Biochemist: How does a binder grip a helical surface where small alanines, which offer little to hold, sit among charged side chains that prefer water? That is the problem at this site on TtgR, an HTH-type transcriptional regulator from Actinomycetes.

The target sequence is: MPRLTRAESQARTREQLIAGAKDLFLREGYTATSLEKVADEAGYSKGAVYSNFRNKDELCLAVLDAIHAEQAEQLSASLDGVTELDAMFEAFQRWAERSIGDQAWTALEVEFATNVRRDPRLRDELAIRDKAIRDTITGVLAKHTEEYGIKLPMPAEDCATALLSLGIGLGVQRAIDPSIPVGVLTEVMRMFAGRS

The starting binder, a nanobody numbered sequentially along its chain, is: QVQLAESGGGLVQAGGSLRLSCAASGRTSSIRGTGWFRQAPGKERDFVAGILSSSGSTYYADSVKGRFTITRDNYKNTLYLQMDSLKPEDTAVYYCKGLILDEERYPYGFVWGQGTLVTVSS

The predicted pose of the binder on its target:
Amino acid sequence: MPRLTRAESQARTREQLIAGAKDLFLREGYTATSLEKVADEAGYSKGAVYSNFRNKDELCLAVLDAIHAEQAEQLSASLDGVTELDAMFEAFQRWAERSIGDQAWTALEVEFATNVRRDPRLRDELAIRDKAIRDTITGVLAKHTEEYGIKLPMPAEDCATALLSLGIGLGVQRAIDPSIPVGVLTEVMRMFAGRS
Amino acid sequence: QVQLAESGGGLVQAGGSLRLSCAASGRTSSIRGTGWFRQAPGKERDFVAGILSSSGSTYYADSVKGRFTITRDNYKNTLYLQMDSLKPEDTAVYYCKGLILDEERYPYGFVWGQGTLVTVSS
């Protein structure tokens, strides 16, 4: 192994703490997970954990960020090299079938959001993240409408809000009842593109 | 502002090899390279190769399978493309695509490098 710089070593430590915490949060839930358990699971001291995260909530937020980044990467990969719009909808649906309504992830999202509503700072962080997701969807819509000559039925920002809201709602429902098909999300996307 | 920098392009004869690199500025964890694309003169930007950070799984365009290899050095936060058995049709500007990872903000999407020119002569 090459010798790491101090900055590289700190980044590796933080990444490993997040990975250990992710496993625990998804397996045992938010309430049952503690910073001490995360330190033990990741093989680090309590001091190392506290130097990176002030509390469990900041760590859980970082875990959710990591999950969202992984999902964004997986979705982007499923669309790489896809040039036909119908194939893009099909690739998105396959990703959605795997990802929307995952029971452990959905439970963690709901439990965390409920817990942090009483903390104005963390609530603001959630609002910033929600807006960032909507802005990302808006940008994707704007790019694809230009590329494929699509006329959206509403401003791109409103379409993004509708799609995100539907995805979240389907996730909660599918975590409870996996038989609910994800296809309604893809069908709304086709309707926005004039392809249904 | 571009936060990814590609290097390693140049002129090479058909059958030759080149290795491209894509480094995030300052070796931060804010941006992570995920794939390579290329744009030949007068054509759209085409996918070449990608790698998933979570699993290390790689995937390739059919036109480069068996000839190109994508790798990632997680310690240096650097993405590589090894290009072997180069053909004149591989001539293009090669771009690195990265995922924005901001611990205080959710990723806004993807970012491109400036590109590095690869010219393969007959």
């Amino acid at each position: 192994m090459p010798r790491l710089t101090r900055a590289e070593s700190q980044a590796r430590t933080r990444e490993q703490l997040i990975a250990g915490a992710k496993d625990l949060f998804l397996r045992e839930g938010y309430t049952a997970t503690s910073l001490e358990k995360v330190a033990d699971e990741a093989g680090y001291s309590k001091g190392a954990v506290y130097s990176n995260f002030r509390n469990k909530d900041e760590l859980c937020l970082a875990v959710l960020d990591a999950i969202h980044a992984e999902q964004a990467e997986q979705l982007s990969a499923s669309l790489d090299g896809v040039t036909e719009l119908d194939a893009m909808f099909e690739a998105f649906q396959r990703w959605a079938e795997r990802s929307i309504g995952d029971q452990a992830w959905t439970a963690l999202e709901v439990e965390f959001a409920t817990n942090v509503r009483r903390d104005p700072r963390l609530r603001d962080e959630l609002a910033i993240r929600d807006k960032a997701i909507r802005d990302t969807i808006t940008g994707v819509l704007a790019k694809h409408t230009e590329e494929y000559g699509i006329k959206l039925p509403m401003p791109a920002e409103d379409c993004a809000t509708a799609l995100l809201s539907l995805g979240i709602g389907l996730g909660v429902q599918r975590a409870i009842d996996p038989s609910i098909p994800v296809g309604v999300l893809t069908e709304v996307m086709r309707m926005f593109a004039g392809r249904s | 502002q571009v936060q990814l920098a590609e290097s390693g392009g140049g002129l090479v004869q058909a059958g030759g090899s080149l290795r491209l690199s894509c480094a995030a500025s300052g070796r931060t964890s804010s941006i992570r390279g995920t794939g390579w694309f290329r744009q030949a003169p007068g054509k759209e930007r085409d996918f070449v190769a990608g790698i998933l950070s979570s699993s290390g799984s790689t995937y390739y365009a059919d036109s480069v399978k068996g000839r190109f290899t994508i790798t990632r050095d997680n310690y240096k936060n650097t993405l590589y493309l090894q290009m072997d058995s180069l053909k004149p049709e591989d001539t293009a500007v090669y771009y690195c695509k990265g995922l924005i990872l901001d611990e205080e903000r959710y990723p806004y999407g993807f970012v491109w490098g400036q590109g590095t020119l690869v010219t393969v002569s007959s």

Structural biologist: Every structure and effect here comes from comparing computed models, not from measurement. Each candidate is judged against the reference, the best design so far.

Biochemist: Take P107R/G109F in the binder's CDR3 loop. P107 only grazes target A132, and G109 has no steady contact. Should this count as a gain-of-binding variant?

Structural biologist: No, it is predicted to lose a great deal of binding, so the starting design stays. The candidate has no reliable placement on the target. Replacing both proline and glycine may upset the loop's shape, but neither swap can be blamed alone.

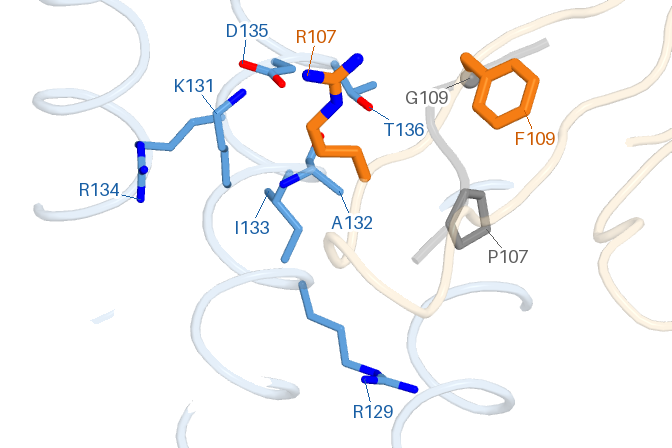
P107R/G109F laid onto the earlier pose near target A132, D135 and T136, with old side chains gray, new ones orange and target residues blue. Each close-up shows one of several predicted models, with close polar atoms joined by dashes; the description keeps to bonds found in a majority of the models.

Biochemist: Y108D replaces the CDR3 tyrosine between them, which has no stable target contact. Keep or toss, binding-wise?

Structural biologist: Toss; predicted binding worsens sharply. No convincing complex emerges, so contacts cannot explain it. An added carboxylate may be unwelcome near target D135.

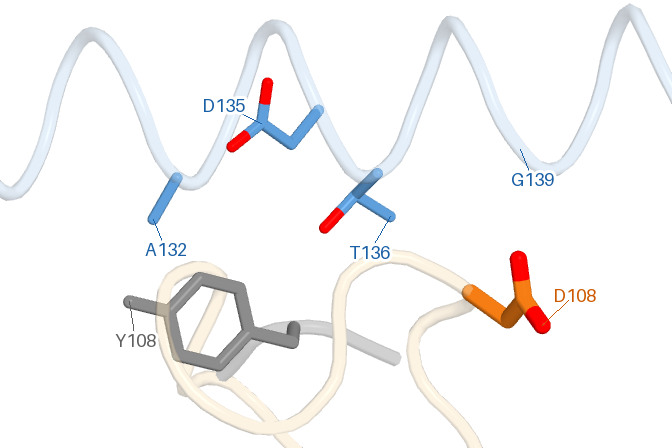
Y108D laid onto the earlier pose, beside target A132, D135 and T136.

Biochemist: F110, also in CDR3, rests against target S76. Gain, loss or no change from F110I?

Structural biologist: A predicted gain, and this becomes the reference. I110 has no steady contact itself. Binder Y106, however, gains hydrogen bonds to target D65 and H68 and contact with A132, while binder E103 loses its salt bridge to target R14. The smaller side chain may let the loop settle differently.

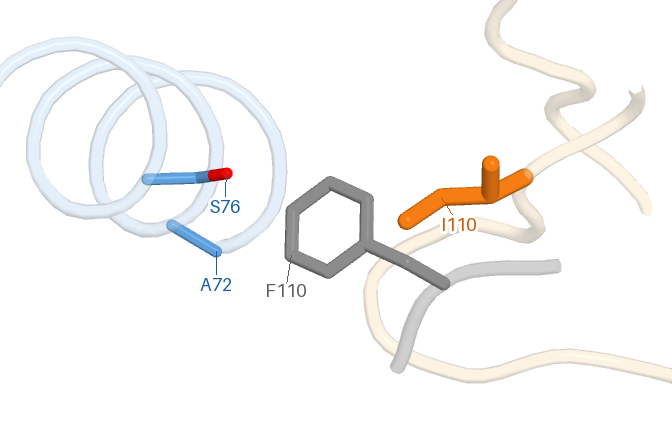
F110I with target A72 and S76.

Biochemist: R32 in CDR1 forms a salt bridge with target E15. In what direction, if any, would R32Y move binding?

Structural biologist: Downward, in the model. Y32 finds no lasting partner, and binder Y106 and P107 lose contact with target A132 and A72, respectively. Tyrosine cannot replace the charge pairing, which may help position the binder in this pose.

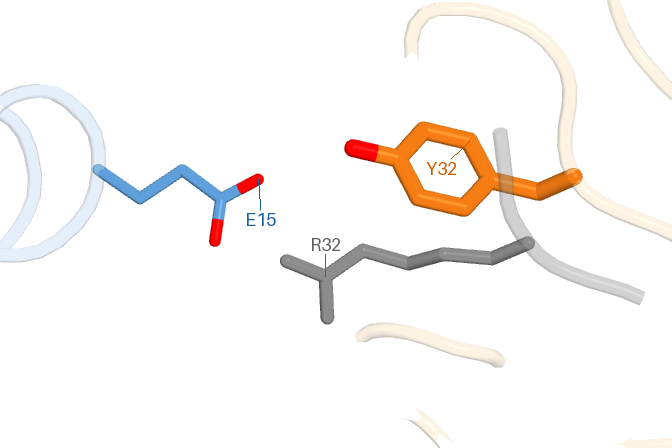
R32Y with target E15.

Biochemist: I51 in CDR2 only brushes target E73. Is I51A a gain-of-binding swap?

Structural biologist: No, predicted binding falls steeply, and the binder's position becomes uncertain. So faint a contact doesn't explain that. Isoleucine may support CDR2 from within the nanobody, where alanine would leave a cavity.

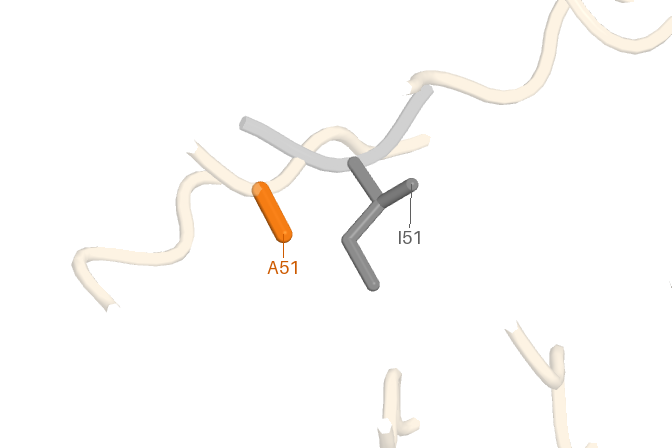
I51A, with no target residue close enough to be drawn.

Biochemist: Y59 in CDR2 lies against target A77 and D80 and hydrogen-bonds to D80. Y59S: keep or toss?

Structural biologist: Toss; modelled binding worsens. S59 makes no consistent contact, and binder K76 replaces Y75 against target P2. Serine retains a hydroxyl but probably lacks the reach and packing surface that the ring supplies.

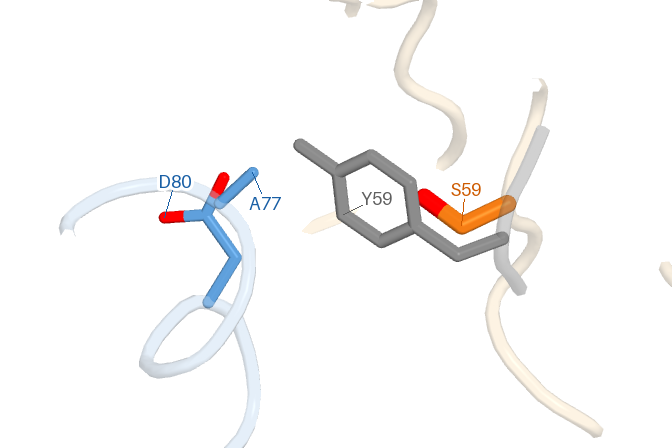
Y59S with target A77 and D80.

Biochemist: In the current reference, binder Y108 sits against target A69, A72 and E73. Gain, loss or no change from Y108F?

Structural biologist: Gain, by prediction, so Y108F joins F110I in the reference. F108 touches the same residues, so the contacts don't reveal why. Plausibly the ring suits the alanine methyl groups, while tyrosine's hydroxyl is costly to remove from water without a partner.

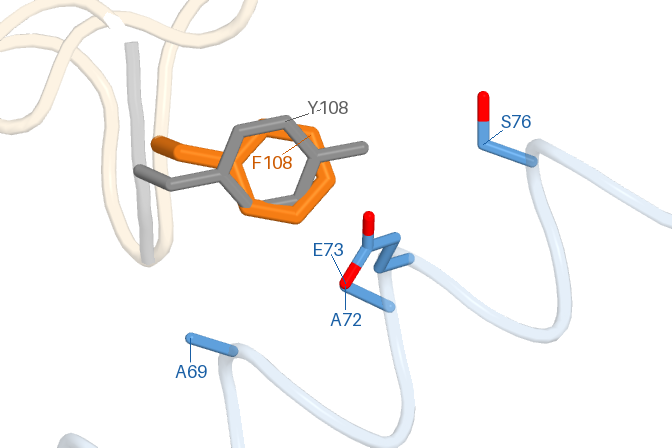
Y108F with target A69, A72, E73 and S76.

Biochemist: Y106 in CDR3 hydrogen-bonds to target D65 and H68, and packs against those and R129, A132 and I133. Which way, if any, would Y106F move binding?

Structural biologist: Downward, as computed. F106 retains only its packing with target H68, and binder P107 loses target H68 and A69. This hydroxyl has polar partners and probably anchors the ring, so the same chemical deletion can have opposite effects two residues apart.

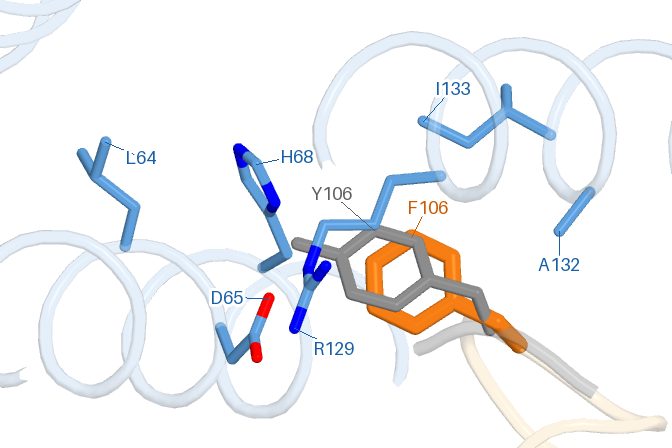
Y106F with target D65, H68, R129, A132 and I133.

Biochemist: S53 in CDR2 makes backbone and side-chain hydrogen bonds with target E73, while binder F108 covers target A69, A72 and E73. Should S53R/F108R be considered a gain-of-binding variant?

Structural biologist: No, a large loss is predicted, with no dependable bound arrangement. Arginine might seem a match for glutamate, but these swaps probably sacrifice close hydrogen bonding and nonpolar packing. Their separate effects are unknown.

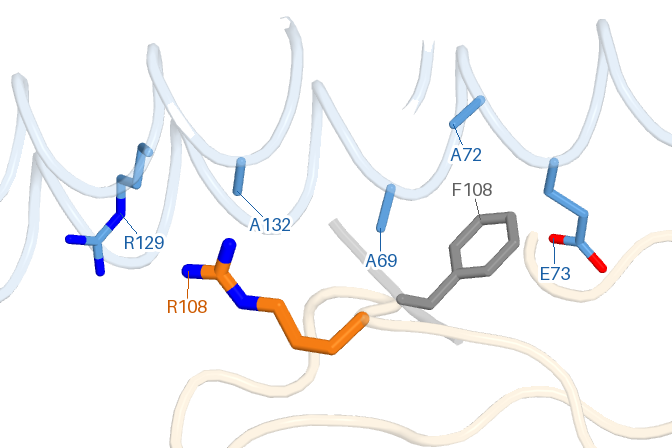
F108R laid onto the earlier pose, near target A69, A72 and E73.

Biochemist: L52 in CDR2 leans on target E73. Do we keep or toss L52E?

Structural biologist: Toss; expected binding is far worse. E52 only skims target E73 and Q74. Binder R32 loses its salt bridge to target E15, and binder S54 and P107 lose target E70 and A69, respectively. Repulsion between neighboring glutamates is a likely cause.

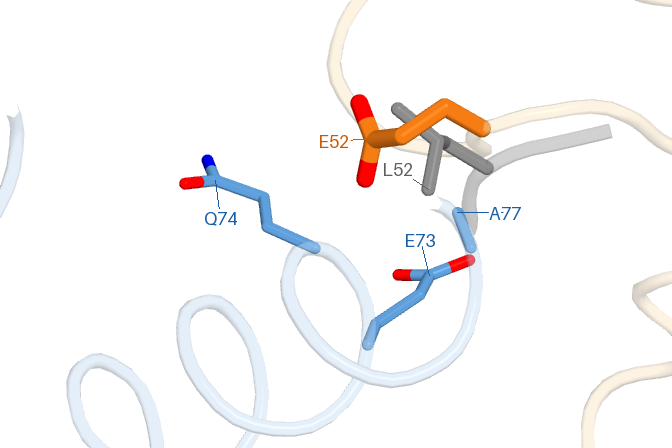
L52E with target E73, Q74 and A77.

Biochemist: F108L replaces the binder ring lying on target A69, A72 and E73 with a branched hydrocarbon. Gain, loss or no change?

Structural biologist: A large predicted loss. The pose shifts, and L108 just reaches target T136. Binder Y75 gains packing and a hydrogen bond with target R12, but the R32 salt bridge to target E15 and the Y106 hydrogen bond to target D65 disappear. Hydrophobicity alone seems insufficient; the flat ring probably matters.

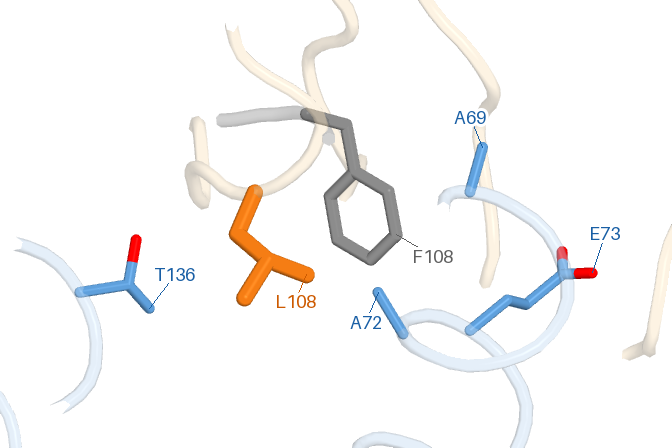
F108L with target A69, A72, E73 and T136.

Biochemist: In CDR3, L101 has no steady contact, while P107 meets target H68, A69 and A72. In what direction, if any, would L101Q/P107V move binding?

Structural biologist: Upward, in the prediction, and both swaps enter the reference. The pose shifts, with V107 against target A132 and Q101 grazing target A69. Binder Y106 trades target D65 for packing with I128 and a hydrogen bond to R129. Binder R32 leaves target E15 and rests on A69. Removing proline may free the loop to refit, but neither swap is isolated.

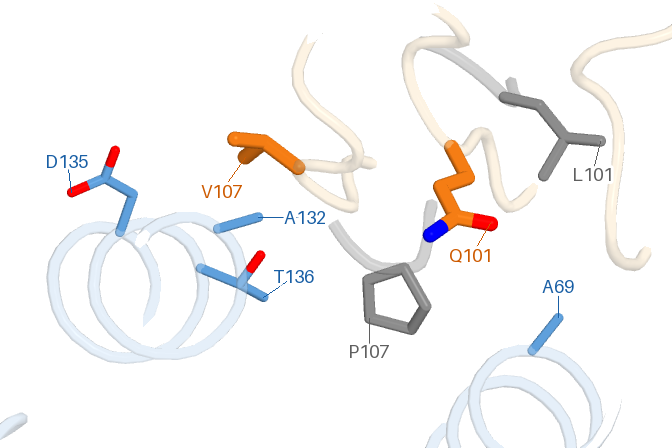
L101Q/P107V, with the old binder laid onto the new pose, near target A69, A132, D135 and T136.

Biochemist: Binder F108 now contacts target A69 and A72 and makes a backbone hydrogen bond to T136. Does F108Q qualify as a gain-of-binding variant?

Structural biologist: No, computed binding drops heavily. The binder moves, leaving Q108 in faint contact with target A132 and T136. Binder S54 gains a backbone hydrogen bond to target E73, but binder R32 and Y106 lose their newly acquired contacts. A flexible polar amide seems a poor substitute for a ring over alanines.

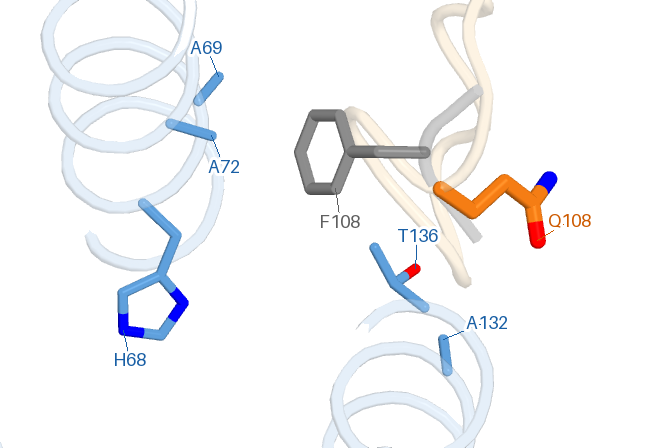
F108Q with target A69, A72, A132 and T136.

Biochemist: G33 in CDR1 lightly touches target E73. G33T: keep or toss?

Structural biologist: Toss; predicted binding worsens. T33 holds no steady contact, although binder T34 and L52 gain packing with target E73 and Q74, respectively. The contacts don't explain the loss. Perhaps the loop needs glycine's small size or backbone freedom.

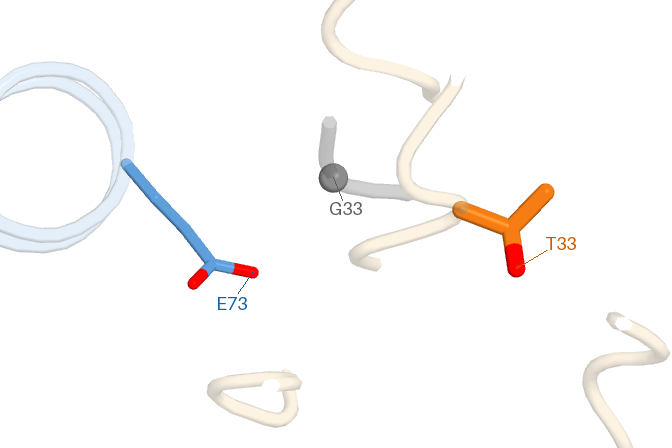
G33T with target E73.

Biochemist: Y59N/F108I replaces two binder rings, one on target A77 and D80, the other on target A69 and A72. Gain, loss or no change?

Structural biologist: Loss, and a large one in the model. N59 has no stable contact, and I108 keeps only the backbone hydrogen bond to target T136. Binder Y106 loses its hydrogen bond to target R129, and binder V107 leaves target A132. Both replacements may be too short, though their shares of the loss can't be separated.

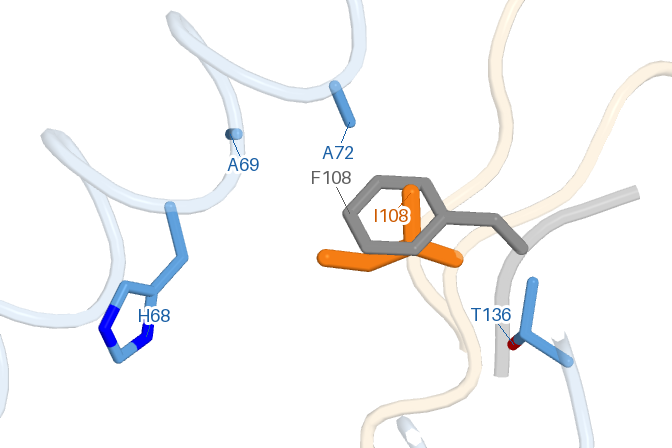
F108I with target H68, A69, A72 and T136.

Biochemist: L52 in CDR2 and L99 in CDR3 both press against target E73. Where, if anywhere, would L52N/L99G move binding?

Structural biologist: Far downward, by prediction, with no trustworthy pose to inspect. The leucines may enclose the hydrocarbon part of that glutamate, which asparagine and glycine would do poorly. That inference applies to the pair.

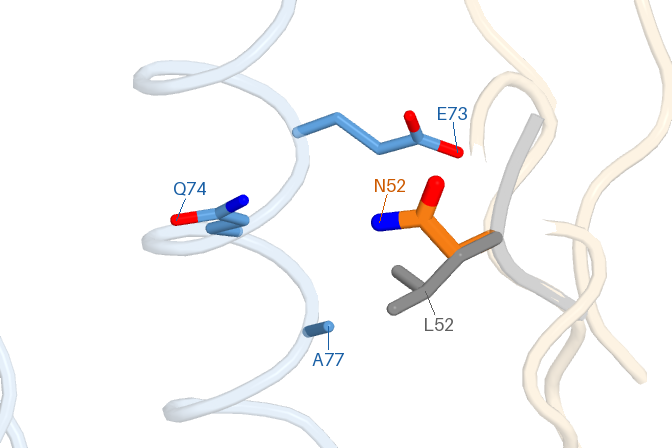
L52N laid onto the earlier pose, near target E73, Q74 and A77.

Biochemist: Binder R32 rests on target A69, and binder V107 on target A132. Should R32Y/V107I be considered a gain-of-binding variant?

Structural biologist: No, it is predicted to bind far less well. Y32 only brushes target A69 and E73, and I107 scarcely meets target A132 and T136. The bulkier shapes may fit poorly. R32Y is unfavorable alone in an earlier pose, but that doesn't establish what V107I contributes.

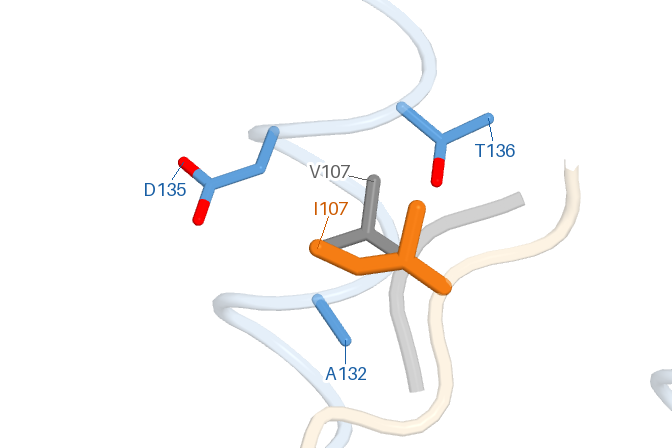
V107I with target A132, D135 and T136.

Biochemist: Which design comes out best overall?

Structural biologist: The one carrying L101Q/P107V/Y108F/F110I. Its predicted binding is far better than the starting design's, and its interface is modelled with confidence.

Its sequence is: QVQLAESGGGLVQAGGSLRLSCAASGRTSSIRGTGWFRQAPGKERDFVAGILSSSGSTYYADSVKGRFTITRDNYKNTLYLQMDSLKPEDTAVYYCKGLIQDEERYVFGIVWGQGTLVTVSS

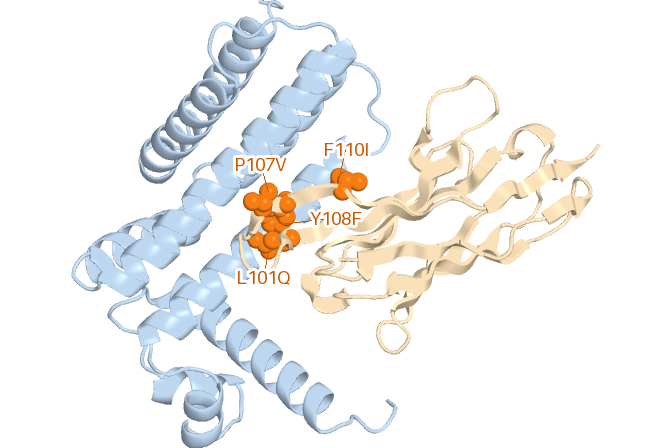
The whole final complex, with the target pale blue, the binder pale orange and the side chains that differ from the start as orange spheres.

Biochemist: So what does this target want from a binder?

Structural biologist: The predictions favor two distinct aromatics in CDR3: phenylalanine at 108 over target A69 and A72, and tyrosine at 106, whose ring and hydroxyl can serve target I128 and R129. Between them, V107 meets target A132, although its benefit is seen only together with Q101. Isoleucine is preferred to phenylalanine at binder position 110, apparently indirectly.

Around target E73, they favor leucines at binder positions 52 and 99 and a small hydrogen-bonding serine at 53. Target D80 takes a hydrogen bond from binder Y59, a salt bridge from binder K97 and packing from framework F37 and F47, while framework Y75 covers target M1, P2 and L4. Of those five binder residues, only Y59 is tested by a swap.

The predictions argue against an acid at binder position 52, a nonaromatic residue at 108, removing the hydroxyl at 106, shortening Y59 or exchanging R32 for tyrosine. They also favor keeping binder G33 and I51, which hardly touch the target but may shape the loops that do.